Substitutions in an antibody Fv against a bacterial plasmid stabilization protein

The target was a bacterial plasmid stabilization protein, or possibly one domain of it. The site was mostly helical, with a little strand and loop, and mixed hydrophobic side chains with charged ones.

Target sequence: MLKIVRPDSYIKRELKFFKKHSELIDQYSKALKLLSINPHHRSLRLHAIKTKQCHSISINMQYRVLLTLRLMNDGKIVLIDIGNHDVYLN

Starting Fv: VH: QVQLVQSGAEVKKPGASVKVSCKGSGYNYVVVHIHWVRQAPGQRLEWIGEIDLFDSKAKYNQKFKGRVTLTVDISASTAYMELSSLRSEDTAVYYCARNDVKIDGLIWGQGTLVTVSS VL: DVVMTQSPLSLPVTPGEPASISCRSSQSLVDDDGDEYLNWYLQKPGQSPQLLIYGASNRFSGVPDRFSGSGSGTDFTLKISRVEAEDVGVYYCMQNLEKPHTFGQGTKVEIK

In silico complex, binder last:
């Protein structure tokens, strides 16, 4: 099982995001659990963002919310940012 | 709406410890923090600390660091606050509270009176 | 720590009249995104605190329209347009921008 690390800066962004998108909380919780088991699971749609040296995943198919994260070799996944599709389009 | 139900009143002697429980629902939410606040007679409300339910990591008001421990049992949907080396000035009502996910405000339990007397 | 100062500390009111409570912080409660971290709570006699206003000006679900919050930066106000008997209790402002989170002294509102 991979360890998910949420720095204080991410937690602040996470709380602000879910003030606006509280309906996505259950799907987010499922996505994080799945991420800890298998980050390559098809439903996560893991995508590399080369300009930021990180990856993103989708919370669900209907709402394309992307999490910016950094994979580490020591079995840890550090969450960096959470946002909508605008992060992905750049 | 979600209710937080705290354990009953406690009477303790100086030097003892007390452990207050806070049972609720939604303790498996990744964006939920449980806060602890106390209110001594005639004093303002005092934030003790909070615990992040995702990783069980606590943050403390420095005033209480070293005497307070916050924990959570996710399977029992119960958070705990333990305060050690009790003094008479620790006599207070102790509240647990959770953030509402959609807002940045607190929803409070009913409170637990802890009385420290010789 | 951020010091929160309320005024007045005691506020006797006649039912149907307006009431106003001031809260001042020792530093700005606005973050880099412009969000404000000031909440108002009412503690009715014998009860735990209940949320009235979050983010300086947003009424919590079920809070009557007679309650309104305003202000920015370091100066904040809670107004009750027409006080009712059920509004008696102690009102607290709270900042949740910096840790430790801190509260004002409380304002006791009572019917005279």

Structures were modelled, and the effect of each change on binding was computed rather than measured. Numbering runs sequentially along each chain and follows no antibody scheme. Binder residues are marked heavy or light, and unmarked residues belong to the target. The starting Fv served as the first running best.

1. Heavy K59->T and light D31->N removed two charges, the first salt-bridged to D8 and the second to K12 and K16. This variant was predicted to bind far worse, and the starting Fv was kept. It could not be placed reliably on the target. Lost charge pairing was a plausible cause, though the two substitutions could not be weighed separately.

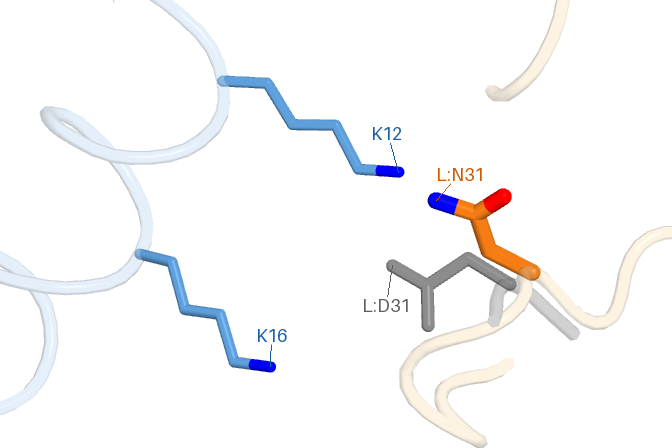
Light D31->N is shown beside K12 and K16, with the old side chain gray, the new one orange and target residues blue. In every panel, a dashed line is a polar contact in that particular model; the text counts only contacts that most of the models share.

2. Heavy Y29->K and heavy H33->F altered CDR-H1, where the tyrosine had no lasting target contact and the histidine only grazed I11. Here the pair raised predicted binding and entered the running best. Heavy F33 packed against I11 and L15, heavy K29 made no stable contact, and light D31 added packing with K12. Phenylalanine probably suited the two aliphatic side chains better than polar histidine did, although it was not tested alone.

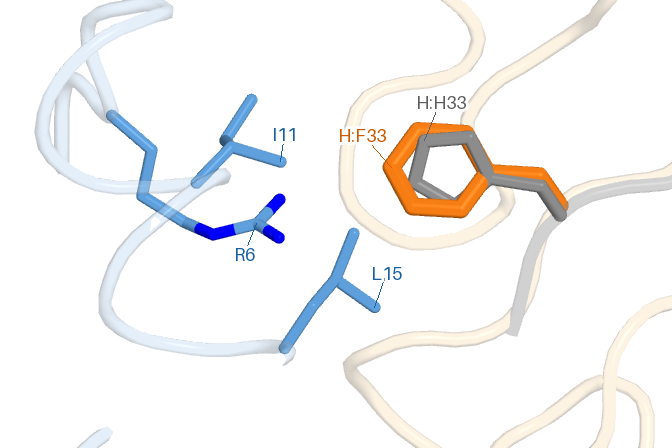
Heavy H33->F is shown with R6, I11 and L15.

3. Heavy F54->Y added a hydroxyl to a ring lying against I4, R6 and L32, while heavy K102->Y replaced a lysine resting on S22. Predicted binding went down, and neither was kept. Heavy Y54 held R6 and L32 but lost I4, whereas heavy Y102 reached S22 and I25. The hydroxyl may have fitted poorly among largely nonpolar neighbors.

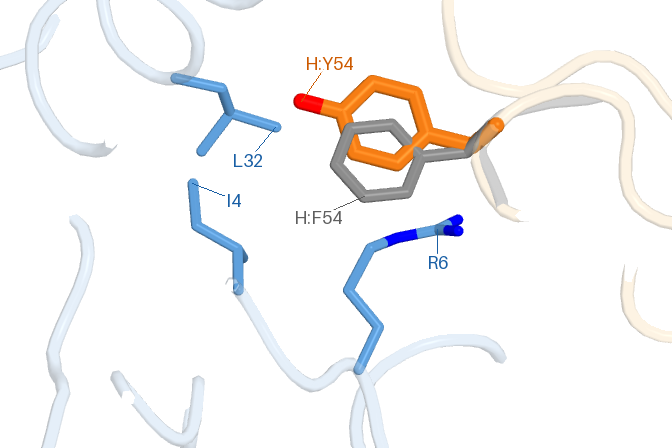
Heavy F54->Y is shown with I4, R6 and L32.

4. Heavy V30->H replaced a valine touching I25 and Y28, and heavy D52->Q neutralized the salt-bridge partner of R6. The computed result was a large loss relative to the running best. Heavy H30 lay against Y28 and S29, hydrogen-bonding to the latter, and heavy Q52 offered R6 only a hydrogen bond. Heavy V31 also lost its packing with I25, as did light D31 with K12. Weaker attraction to the arginine and disturbed packing could both have contributed.

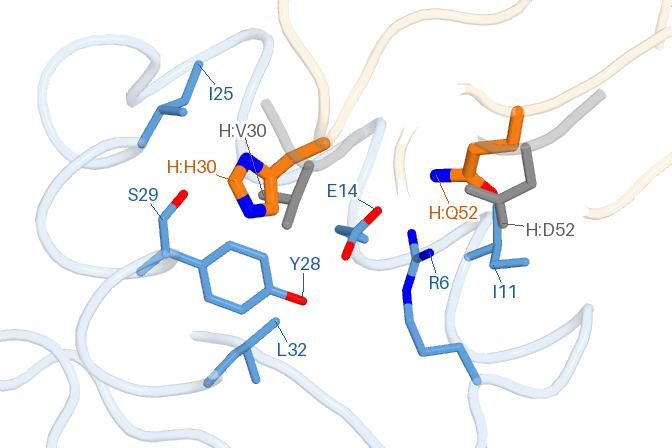
Heavy V30->H and heavy D52->Q are shown with residues including R6, I25, Y28 and S29.

5. Heavy D52->E lengthened the acid paired with R6, and heavy K102->D reversed the charge beside S22. According to the prediction, they made the binder worse at holding the target. Heavy E52 kept the salt bridge and heavy D55 formed another to R6, but heavy D102 only brushed K19 and S22, and heavy V31 lost F18 and I25. The extra ion pair apparently did not repay the lost packing.

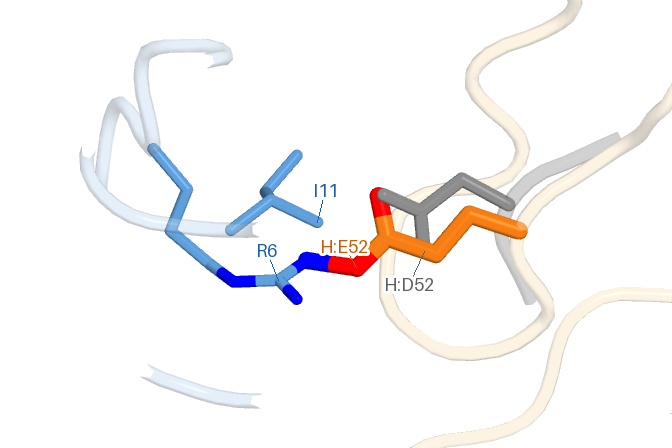
Heavy D52->E is shown with R6 and I11.

6. Heavy V31->I enlarged a residue seated among E14, L15, F18 and I25, and light D33->L removed an acid paired with R13 and K16. With both in place, the binder was expected to hold the target more loosely. Heavy I31 exchanged I25 for Y28, and light L33 merely rested against K16. Either the added bulk or the missing salt bridges could have been responsible.

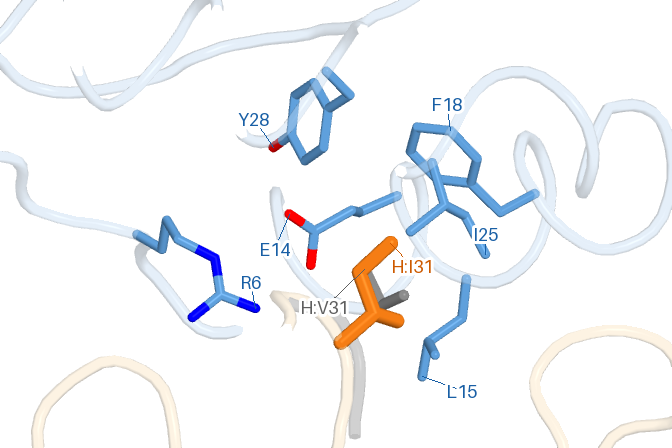
Heavy V31->I is shown with residues including E14, L15, F18, I25 and Y28.

7. Heavy V31->T and light D33->S put hydroxyl side chains in place of the same packed valine and salt-bridging aspartate. This variant was predicted to bind about as well as the running best and was not adopted. Heavy T31 packed only against E14, light S33 hydrogen-bonded to K16, and heavy K29 gained a salt bridge with D26. The new polar contacts may have offset those given up.

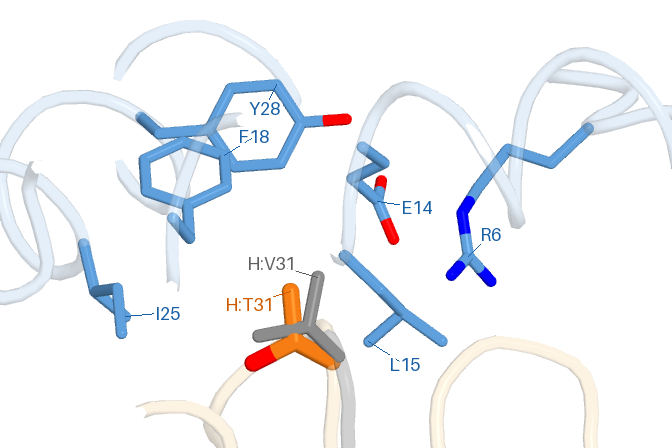
Heavy V31->T is shown with residues including E14, L15, F18 and I25.

8. Heavy F33->L removed the ring lying on I11 and L15, and light D33->G deleted the side chain paired with R13 and K16. Here the substitutions sharply lowered predicted binding. Heavy L33 scarcely reached L15, and light G33 only skimmed K16. Heavy V31 also lost I25, and light D31 lost both its packing and its salt bridge with K12. Shrinking two contact residues at once probably loosened both chains' hold.

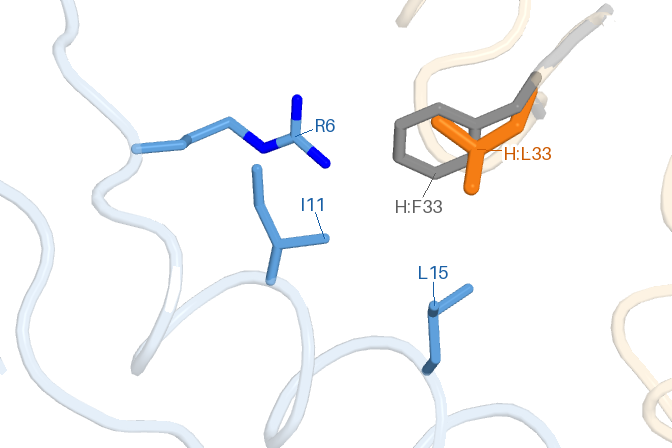
Heavy F33->L is shown with R6, I11 and L15.

9. Heavy D104->R replaced an acid in slight contact with K19, and light Y37->K replaced a ring at the fringe of K12 and K16. Predicted binding fell steeply, and no dependable binding arrangement emerged. The likely reason was repulsion, since both new positive charges were introduced near target lysines.

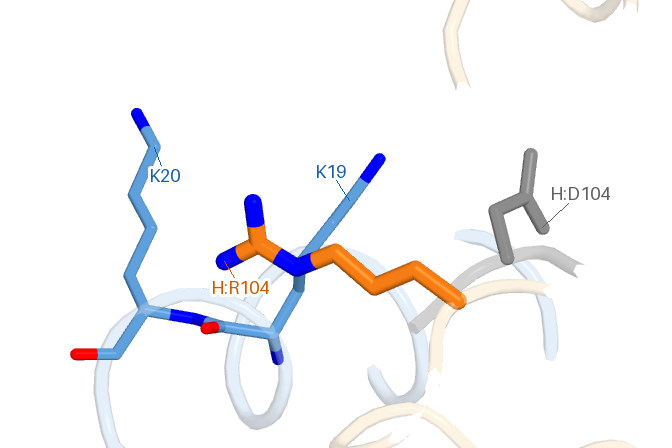
Heavy D104->R, laid onto the earlier design's pose, is shown with K19 and K20.

10. Light E36->I in CDR-L1 and light N96->G in CDR-L3 changed two residues without persistent target contacts. The computed result was a gain over the running best, and both were carried forward. Neither new residue engaged the target steadily, so the contacts did not explain the gain. An indirect effect on loop shape was possible.

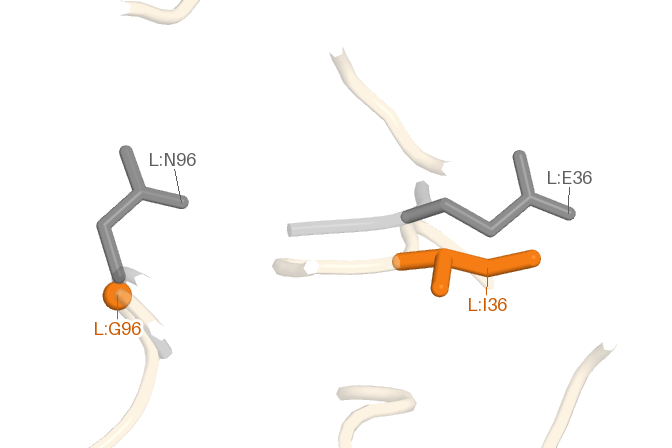
Light E36->I and light N96->G are shown, with no target residue near enough to draw.

11. Heavy V31->I was paired with light D33->N. In the new running best, the valine touched E14 and I25, and the aspartate bridged to K16. According to the prediction, the variant held the target less well. Heavy I31 contacted E14, L15, F18 and Y28 but not I25, while light N33 hardly met K16. As in trial 6, any cost of isoleucine could not be separated from that of losing the acid.

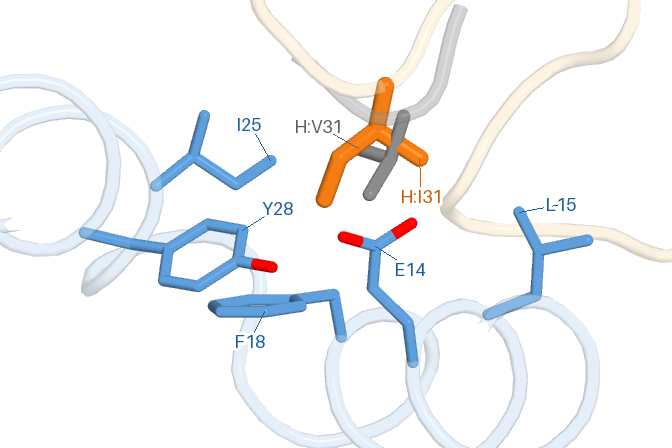
Heavy V31->I is shown with E14, L15, F18, I25 and Y28.

12. Heavy K102->H and light D33->W put rings in place of the lysine on S22 and the acid paired with K16. With these substitutions, the binder was expected to bind far more loosely. Heavy H102 made only glancing contact with F18, K19 and S22, and light W33 leaned on K16. The bulky indole may have been a poor exchange for a salt bridge, with weaker heavy-chain packing adding to the cost.

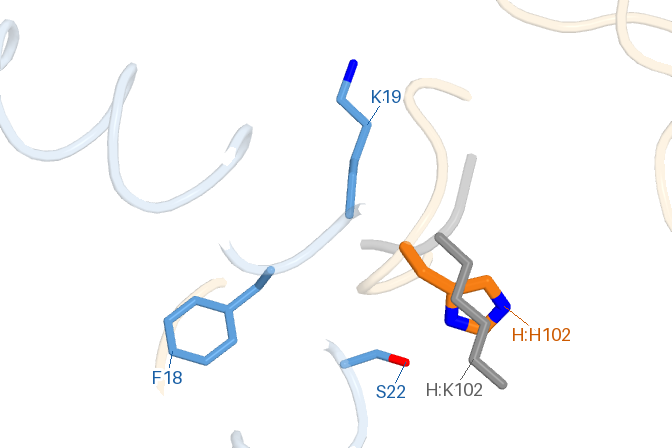
Heavy K102->H is shown with F18, K19 and S22.

13. Heavy V31->G removed the side chain touching E14 and I25, and heavy I103->T changed a CDR-H3 residue with no regular target contact. This variant was predicted to bind worse. Heavy G31 only grazed E14 and L15, heavy T103 brushed K19, and heavy F33 lost I11. Heavy K29 gained packing with I25 and a salt bridge with D26, seemingly too little to make up for the missing valine.

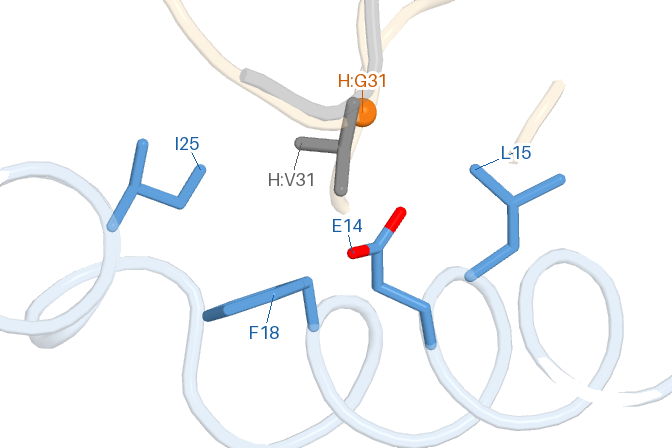
Heavy V31->G is shown with E14, L15, F18 and I25.

14. Heavy D100->N and light K99->Y removed two charges, neither in sustained contact with the target. Here predicted binding stayed about level, and the running best was retained. The new residues also made no lasting contacts, which probably explained the tolerance.

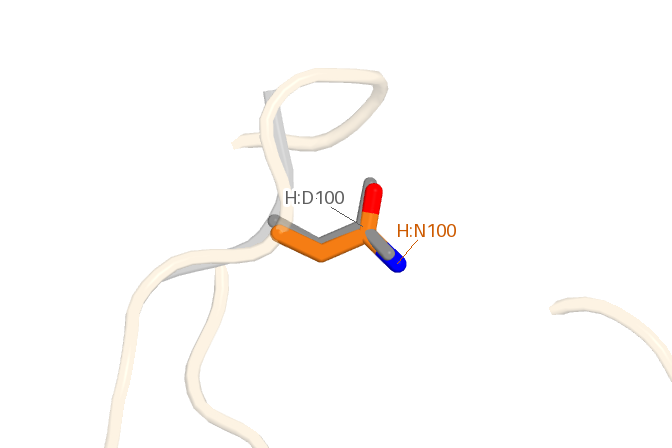
Heavy D100->N is shown, with no target residue near enough to draw.

15. Heavy I103->T was combined with heavy G105->S, at two CDR-H3 positions lacking stable target contacts. Predicted binding went up, and the variant became the running best. Heavy T103 lightly touched K19, heavy S105 made no steady contact, and heavy V31 gained packing with Y28. A subtle reseating of the loops was possible, though these contacts explained little. The threonine had also appeared in trial 13, so its own contribution remained uncertain.

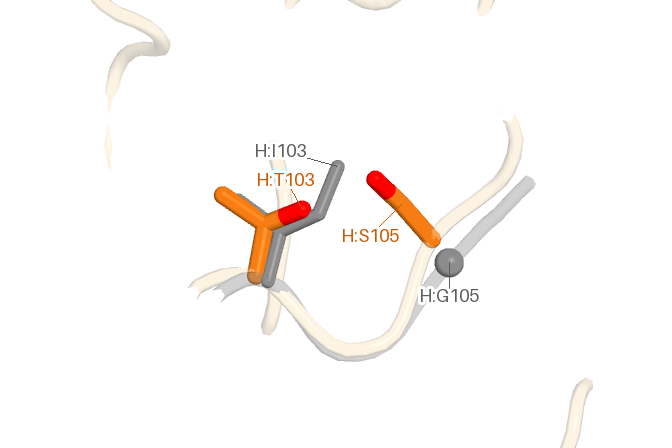
Heavy I103->T and heavy G105->S are shown, with no target residue near enough to draw.

The best design overall was that of trial 15. It carried heavy Y29->K, H33->F, I103->T and G105->S, together with light E36->I and N96->G. It was predicted to bind far better than the starting Fv, and its interface was modelled with confidence.

Final Fv: VH: QVQLVQSGAEVKKPGASVKVSCKGSGYNKVVVFIHWVRQAPGQRLEWIGEIDLFDSKAKYNQKFKGRVTLTVDISASTAYMELSSLRSEDTAVYYCARNDVKTDSLIWGQGTLVTVSS VL: DVVMTQSPLSLPVTPGEPASISCRSSQSLVDDDGDIYLNWYLQKPGQSPQLLIYGASNRFSGVPDRFSGSGSGTDFTLKISRVEAEDVGVYYCMQGLEKPHTFGQGTKVEIK

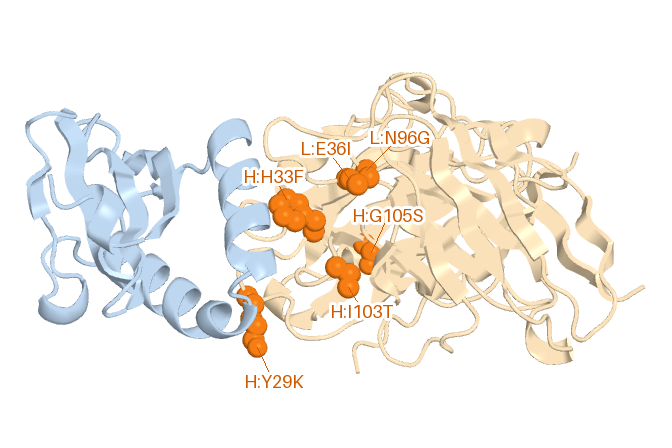
The final complex is shown with the target pale blue, the binder pale orange and the side chains that differ from the start as orange spheres.

Against this target, the predictions favored hydrophobic packing by the heavy chain, supported by complementary charges. Compact valines covered the helical surface, with heavy V30 on Y28 and S29, heavy V31 on E14, F18 and Y28, and heavy V101 on F18 and I25. At heavy position 31, similarly sized threonine was tolerated in one pairing, whereas variants with isoleucine or glycine fell behind. Phenylalanine was favored at heavy position 33, against I11, and at heavy position 54, against I4, R6 and L32.

The favored charge pairs were heavy D52 with R6, heavy K59 with D8, and light D31, D33 and D35 with K16, while heavy D104 lay against K19. Of the replacements for light D33, only hydrogen-bonding serine appeared in a variant that held level. The predictions argued against stripping these charges, placing new positive ones near the target's lysines, or resizing the packed side chains, and they left room for gains at loop positions outside direct contact. Because every trial changed two residues, each single-position preference remains an inference.